A nanobody on the surface of a HigA2-like domain

The nanobody in this study covered a surface of helices and loops on a HigA2-like helix-turn-helix domain-containing protein from Pseudomonas. Aliphatic and aromatic side chains made up much of this surface, interspersed with charged residues and stretches of accessible backbone. All structures and binding effects described here came from computation, and none was measured.

The target sequence was: MSLNQEFESVWDAIEPTAGAASVMKIRYMIMSAMIKKCRAFKVSRSVASKTLNIDILRYDQLLAGDIASFNIDELVELSLRIGLNVHVEVLGA

The starting nanobody was: QVQLQESGGGLVQAGGSLRLSCAASGSNLSDSSMGWYRQAPGKQREFVAISYKDFTFEAGSVKGRFTISRDNAKNTVYLQMNSLEPEDTAVYYCNVQRDDRRYWGQGTQVTVSA

Modelled complex:
Amino acid sequence: MSLNQEFESVWDAIEPTAGAASVMKIRYMIMSAMIKKCRAFKVSRSVASKTLNIDILRYDQLLAGDIASFNIDELVELSLRIGLNVHVEVLGA
Amino acid sequence: QVQLQESGGGLVQAGGSLRLSCAASGSNLSDSSMGWYRQAPGKQREFVAISYKDFTFEAGSVKGRFTISRDNAKNTVYLQMNSLEPEDTAVYYCNVQRDDRRYWGQGTQVTVSA
């Protein structure tokens, strides 16, 4: 099991479709890893935002967990800039 | 056990603002979801906003007007409601989800007059 059970319950409870909930779960997974990594850097907001190649306001949105403001494409790109590798497995029926 | 106390509701003119608060007691809730739902007369309860760990999400109908925030030291969640419209009139309920259990406050009435 790759997904947090509490997380699945939260997004399943608030999104109108399973597809929308699945998108939110993926955003949550990537962003959680990014936030944890950024906090471990012990560097200024200015240095961190430059590492991610985003402005300080965008960096603050990321650290504030504004999950709806980031799409999956952007999160994959940003994660690589801080040394994360996103690996995807698609399971069939 | 989680006990919830909402405050901050009331009557306000359209275009006005209110700030709702919900204080939770009983245990540390930093890893729990805390949020707001609302129910207008004759309608089903609908999601408004949620704060979960480091994450926030507001429903599309209120995004940009409502902002959820959280103070883990006080076990308190807030809903800043700006640019209120008559359609926002409802009873607002605080909600905490912990494991597979959901806890609800008694609700606070928000009434927006035209």

Residues were numbered sequentially along each chain, without an antibody numbering scheme. The starting binder made most of its contacts through CDR2, the second of its three complementarity-determining loops. A script chose the replacements, all in the binder, and each mutant was built on and compared with the incumbent, the best design up to that point.

The CDR2 replacement p.Phe55Val was predicted to be deleterious. The phenylalanine had rested against target Tyr28, Met31, Ser32, Ile35, Gly65 and Ile67, whereas the mutant could not be placed with confidence. In this background, the smaller valine may have left too much of that largely nonpolar pocket empty.

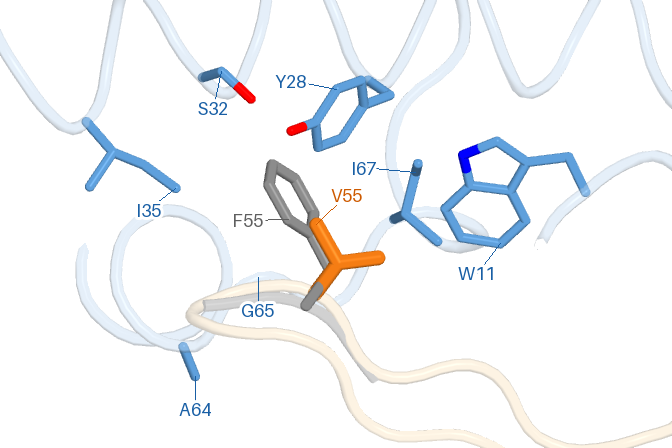
The p.Phe55Val mutant is laid onto the earlier pose near target Tyr28, Ile35 and Ile67, with the old side chain gray, the new one orange and target residues blue. Only one of the repeated predictions is pictured each time, with dashes for its possible hydrogen bonds; the description keeps to bonds found in a majority of the models.

A mutant combining p.Ser32Thr and p.Ser33Thr in CDR1 with p.Tyr52Gln in CDR2 ranked worse and had no reliable binding geometry. The binder's serines had only grazed target Glu6 and Val10, respectively, while its tyrosine had lain against Glu6, Phe7, Val10 and Tyr28. Loss of the ring was a plausible cause, although the three effects could not be separated.

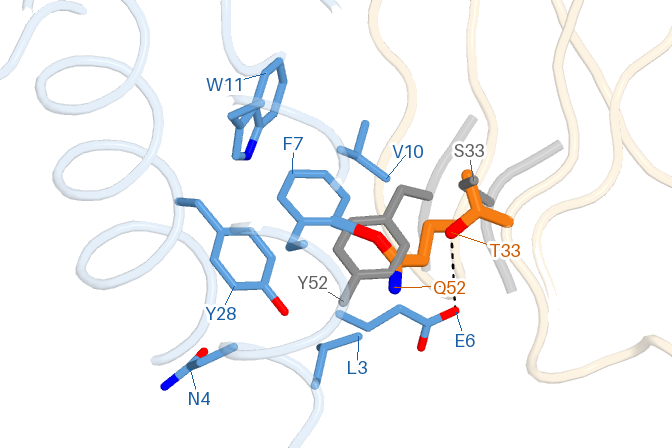
Replacements p.Tyr52Gln and p.Ser33Thr are shown with target Glu6, Phe7, Val10 and Tyr28.

On its own, p.Ser33Thr made the nanobody less likely to bind, by the model, and left its placement uncertain. The serine's faint contact with target Val10 did not explain this. An added methyl group might have crowded neighboring binder residues.

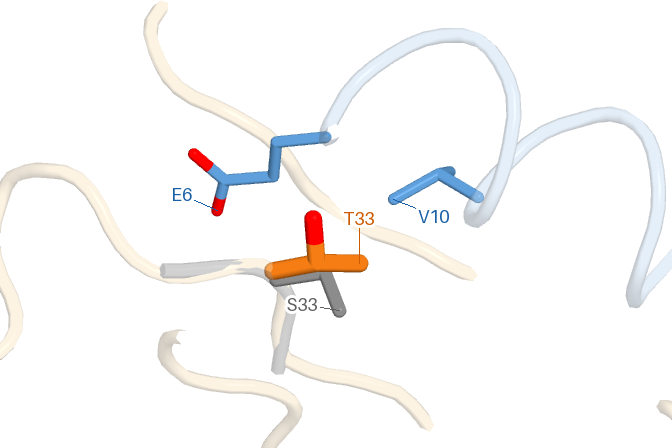
The p.Ser33Thr mutant is laid onto the earlier pose beside target Glu6 and Val10.

The replacement p.Tyr52Ser was predicted to destabilize the complex. Serine retained a hydroxyl group but lacked the ring that had covered target Phe7, Val10 and Tyr28, and no dependable pose emerged. A short polar side chain was probably a poor match for these neighbors.

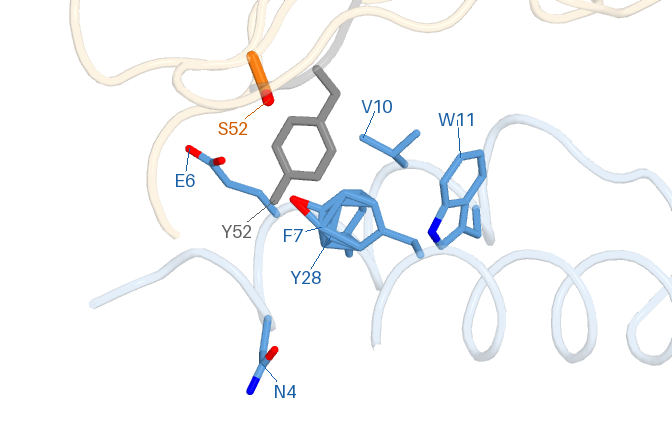
Replacement p.Tyr52Ser is shown among target Glu6, Phe7, Val10 and Tyr28.

Together, p.Asp54Glu and p.Phe55Gly in CDR2 and p.Asp100Gly in CDR3 ranked worse. Binder Asp54 had formed a salt bridge with target Arg39 and a backbone hydrogen bond with Gly65, while Asp100 had no steady partner. The mutant was not docked convincingly. Glutamate preserved the charge, so the emptied pocket at position 55 was a likelier, though unproven, cause.

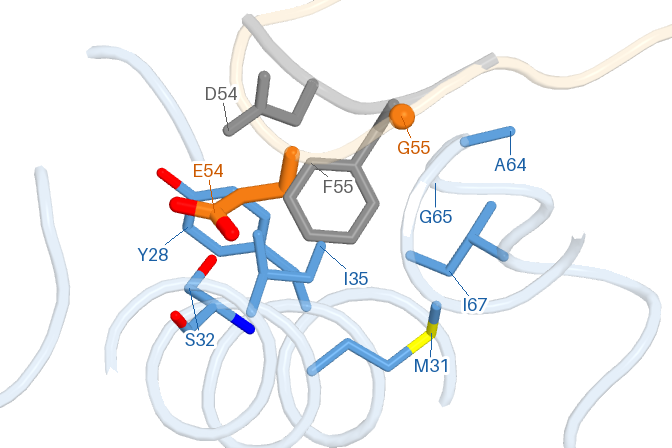
Replacements p.Phe55Gly and p.Asp54Glu are laid onto the earlier pose near target Tyr28, Met31, Ile35 and Gly65.

The combination of p.Ser33Met, p.Asp54Ser and p.Phe57Asn was predicted to be deleterious. It added bulk near target Val10, removed the charge facing Arg39, and put a polar amide where a CDR2 ring had met target Ile14, Glu15, Met24, Ile67 and Ala68. With no trustworthy pose, any of these changes could have been responsible.

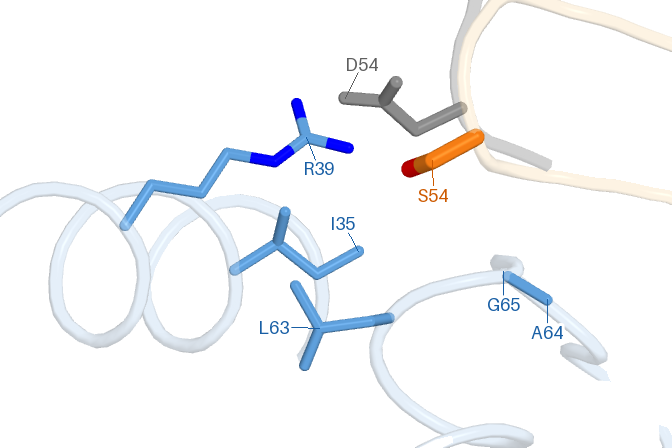
Replacement p.Asp54Ser is laid onto the earlier pose beside target Ile35, Arg39 and Gly65.

With p.Phe57Gly alone, the nanobody was less likely to bind, by the model, which found no settled position for it. Glycine offered no side chain to the patch formed by target Ile14, Met24, Ile67 and Ala68. Lost nonpolar burial and a more flexible loop could both have contributed.

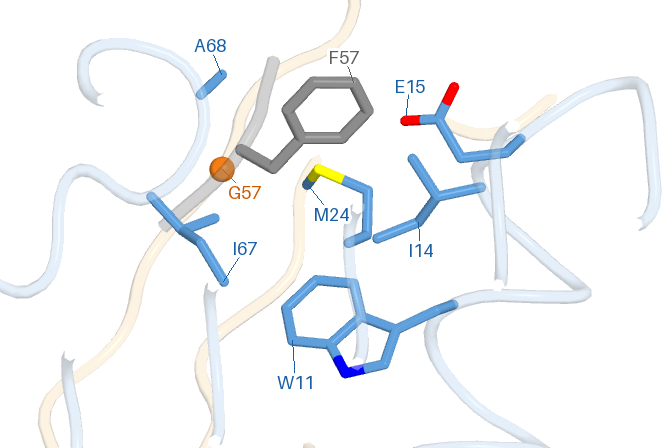
Replacement p.Phe57Gly is shown with target Ile14, Met24, Ile67 and Ala68.

The p.Tyr52Gly mutant ranked worse, and its orientation on the target was unresolved. Like serine, glycine took away the ring that had contacted target Phe7, Val10 and Tyr28, reinforcing the inference that this site needed a substantial side chain.

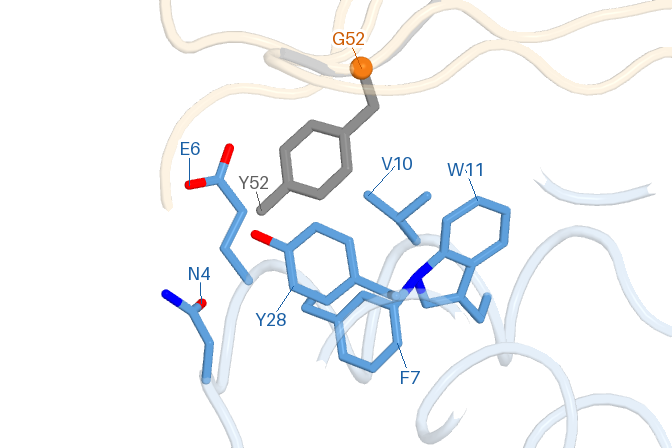
The p.Tyr52Gly mutant is laid onto the earlier pose near target Phe7, Val10 and Tyr28.

The CDR2 replacement p.Thr56Ile was predicted to be beneficial, and this mutant became the incumbent. Threonine had made a backbone-to-backbone hydrogen bond with target Gly65; isoleucine kept it and also paired with the backbone of Ile67. Elsewhere, binder Gln97 in CDR3 lost its hydrogen bond to target Ser9. Because the new bond involved only main-chain atoms, isoleucine probably acted indirectly, by favoring an extended conformation that lined up with the target's loop.

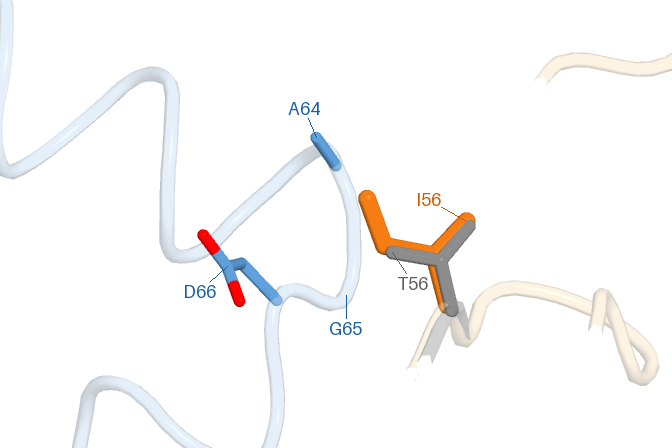
Replacement p.Thr56Ile is shown alongside target Ala64, Gly65 and Asp66.

In this background, p.Tyr52Phe was predicted to destabilize the complex. The incumbent's tyrosine contacted target Val10 and Tyr28, and although phenylalanine lacked only the hydroxyl group, the mutant could not be positioned reliably. No hydrogen bond had been assigned to that hydroxyl, so the contacts left the result unexplained.

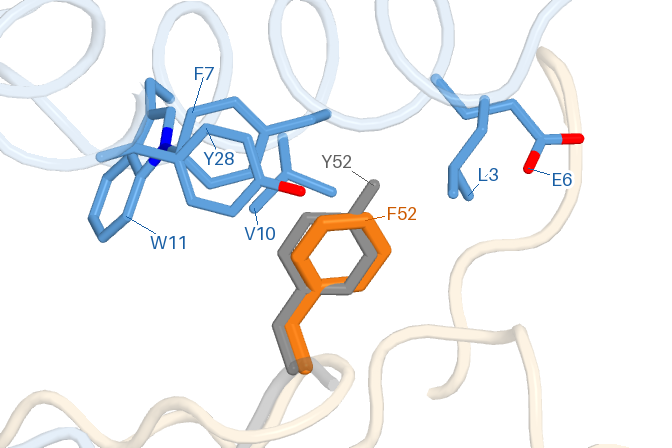
Replacement p.Tyr52Phe is shown with target Phe7, Val10, Trp11 and Tyr28.

The mutant carrying p.Phe55Ile, p.Phe57Leu and p.Asp100Lys ranked far better and took over as incumbent. Binder Ile55 kept target Tyr28, Met31, Gly65 and Ile67 as partners, giving up Ser32 and Ile35 but reaching Trp11. Binder Leu57 retained target Ile67 and Ala68 while losing Ile14 and Met24.

In CDR3, Asp100 had by then been resting against target Gln5. Lysine instead lay along Phe7 and Glu8, with a backbone hydrogen bond to the former and a salt bridge to the latter. Binder Asp54 also gained contact with target Ile35, and binder Arg102 with Phe7. A positive charge plausibly suited the target's acidic N-terminal segment, but no mutant isolated its contribution.

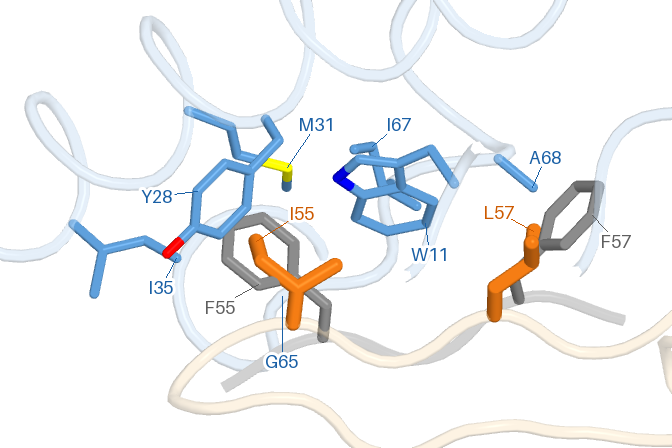
Replacements p.Phe55Ile and p.Phe57Leu are shown with target Trp11, Tyr28, Met31, Ile67 and Ala68.

Introducing p.Tyr52Asp, p.Ile55Pro and p.Leu57Ile was predicted to be strongly deleterious, and no credible complex was obtained. Aspartate brought a charge to the site beside target Val10 and Tyr28. Proline constrained the backbone where isoleucine had contacted target Trp11 and Met31, and the side chain facing target Ile67 and Ala68 changed shape. Each could have disturbed CDR2.

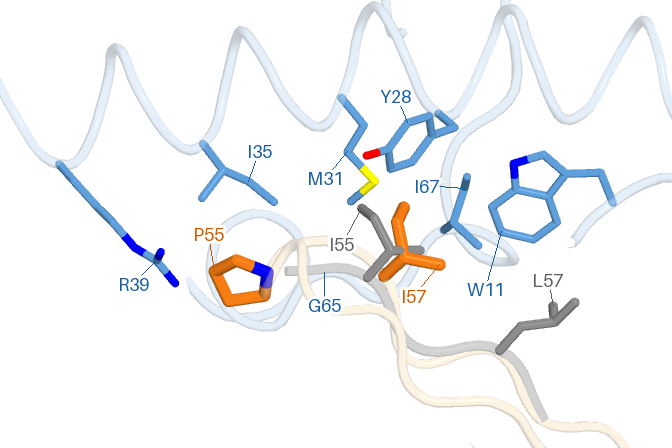
Replacements p.Leu57Ile and p.Ile55Pro are laid onto the earlier pose near target Trp11, Tyr28, Met31 and Ile67.

By itself, p.Leu57Ile ranked far worse, again without a well-defined pose. Leucine and isoleucine are isomers of similar hydrophobicity, which pointed to shape as the cause. Branching next to the backbone may have prevented the fit that leucine achieved against target Ile67 and Ala68.

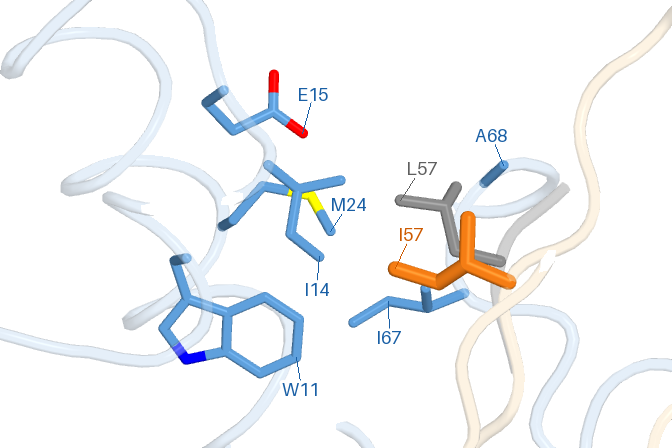
Replacement p.Leu57Ile is shown with target Trp11, Ile14, Met24, Ile67 and Ala68.

The set p.Asp54Tyr, p.Ile55Val and p.Leu57Phe was predicted to stabilize the complex and was carried forward. At binder position 54, the salt bridge to target Arg39 gave way to a ring lying against Ser32, Ile35 and Arg39. Binder Val55 kept all the partners of isoleucine. The restored Phe57 reached beyond target Ile67 and Ala68 to Trp11, Ile14 and Met24, and binder Ile50 gained contact with target Val10.

Broader nonpolar coverage probably accounted for the gain, though it could not be assigned to one replacement. Valine at position 55 had been unfavorable in the starting design. It may have sufficed here because the neighboring Tyr54 covered target Ser32 and Ile35, both originally contacted by Phe55.

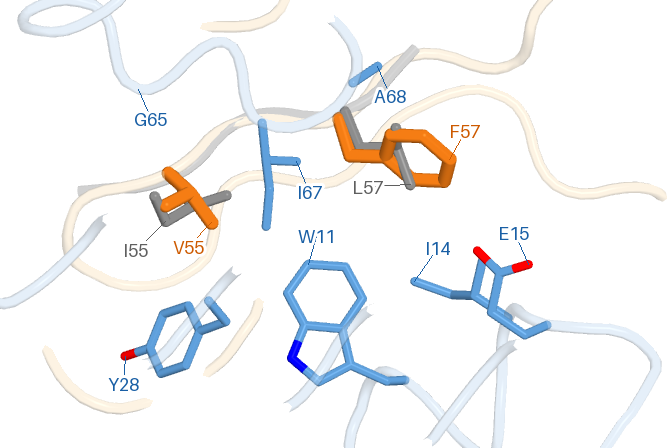
Replacements p.Ile55Val and p.Leu57Phe are shown with target Trp11, Ile14, Tyr28 and Ile67.

A mutant with p.Ile50Gln and p.Tyr52Phe in CDR2 and p.Arg101Asn in CDR3 was much less likely to bind, by the model. Binder Gln50 still touched target Val10 and Ile14, but with a polar side chain, and Phe52 added Phe7 to the tyrosine's contacts with Val10, Trp11 and Tyr28. Asparagine lost the arginine's contact with target Glu6. Binder Ser33 and framework Arg45 also parted from target Val10 and Leu3, respectively, and Lys100 lost its backbone bond to Phe7. The hold on the target's N-terminal segment appeared to have loosened, with no single cause established.

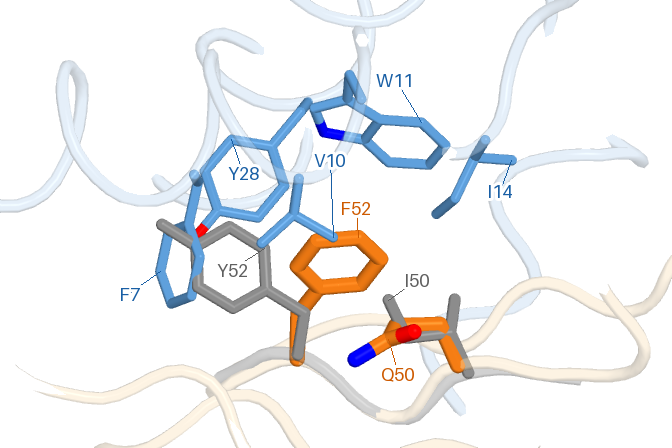
Replacements p.Tyr52Phe and p.Ile50Gln are shown with target Phe7, Val10, Trp11, Ile14 and Tyr28.

The combination of p.Lys53Asp in CDR2 with p.Lys100Asn and p.Arg102Ala in CDR3 ranked far worse, and the binder shifted on the target. Where Lys53 had only brushed target Tyr28, aspartate formed a salt bridge with Lys36. However, binder Asn100 merely touched target Glu8, losing the salt bridge and the contacts with Phe7, while Ala102 left Phe7 and just grazed Val10. Binder Arg45, Ile50 and Tyr54 lost target Leu3, Val10 and Ser32, respectively. The new ion pair apparently could not offset a weakened CDR3 attachment.

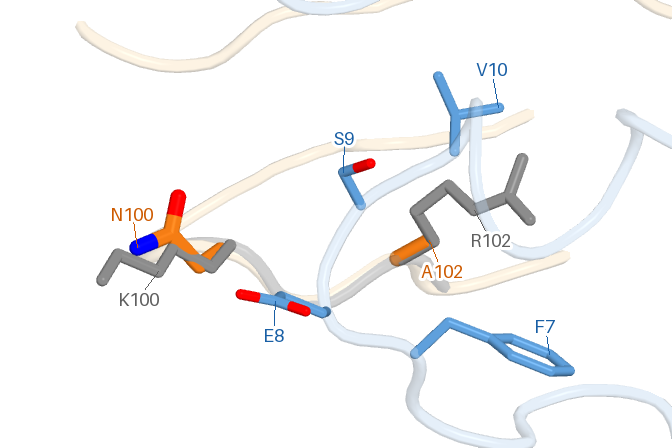
Replacements p.Lys100Asn and p.Arg102Ala are shown near target Phe7, Glu8 and Val10, with the old binder laid onto the new pose.

The replacement p.Ile50Thr was predicted to be beneficial and entered the incumbent. Threonine kept isoleucine's contact with target Ile14 but not that with Val10. Binder Gln97 also moved off Val10 and formed a hydrogen bond with the backbone of target Phe7. The smaller side chain may have allowed CDR3 to settle into this arrangement.

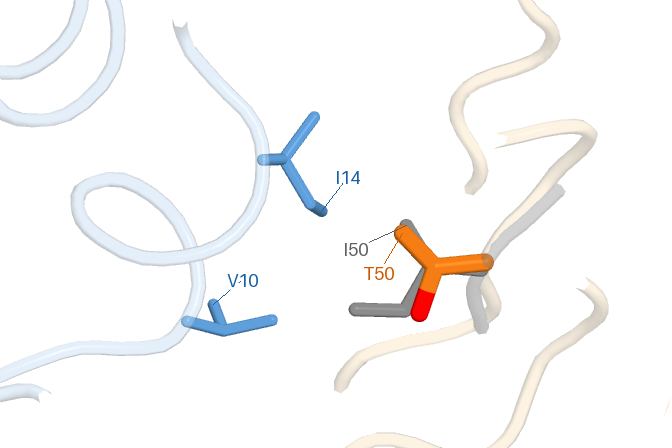
Replacement p.Ile50Thr is shown beside target Val10 and Ile14.

Tested on this incumbent, p.Tyr52Phe was predicted to be neutral and was not retained. Both rings contacted target Val10, Trp11 and Tyr28. The hydroxyl thus seemed dispensable here, in contrast to the earlier single replacement, perhaps because the surrounding interface now gave more support.

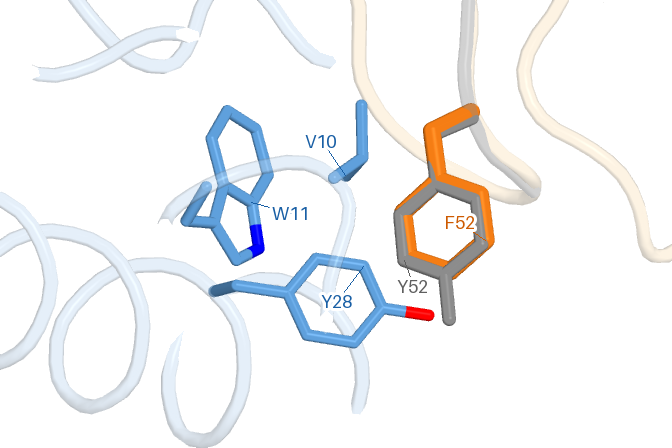
Replacement p.Tyr52Phe is shown against target Val10, Trp11 and Tyr28.

The best design overall carried p.Ile50Thr, p.Asp54Tyr, p.Phe55Val, p.Thr56Ile and p.Asp100Lys, with position 57 back at its original phenylalanine. It ranked far better than the starting nanobody, and its interface was modelled with confidence.

Its sequence was: QVQLQESGGGLVQAGGSLRLSCAASGSNLSDSSMGWYRQAPGKQREFVATSYKYVIFEAGSVKGRFTISRDNAKNTVYLQMNSLEPEDTAVYYCNVQRDKRRYWGQGTQVTVSA

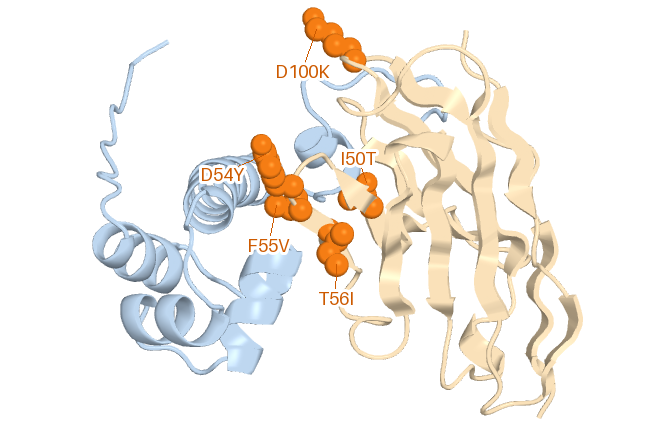
The whole final complex is shown with the target pale blue, the binder pale orange and the side chains that differ from the start as orange spheres.

Overall, the predictions favored a hydrophobic CDR2 fitted to target Val10, Trp11, Ile14, Met24, Tyr28, Met31 and Ile67. Binder position 52 called for an aromatic ring, with tyrosine the safer choice, and position 57 for phenylalanine, although leucine served in one combination. Valine at 55 was favored in the company of Tyr54, which covered target Ser32, Ile35 and Arg39. Isoleucine at 56 supported backbone pairing with target Gly65 and Ile67, and the compact threonine was preferred at 50.

Around this core, the better-ranked designs held the target's N-terminal segment through CDR3. Binder Lys100 and Arg101 ultimately paired with target Glu8 and Glu6, respectively, Arg102 lay against Phe7, and Gln97 bonded to the target backbone. The predictions argued against small side chains at binder position 52, glycine or isoleucine at 57, threonine at 33, and combinations that stripped positive charge from CDR3. Because the effects at 52 and 55 varied with the background, they also favored judging each replacement together with its neighbors.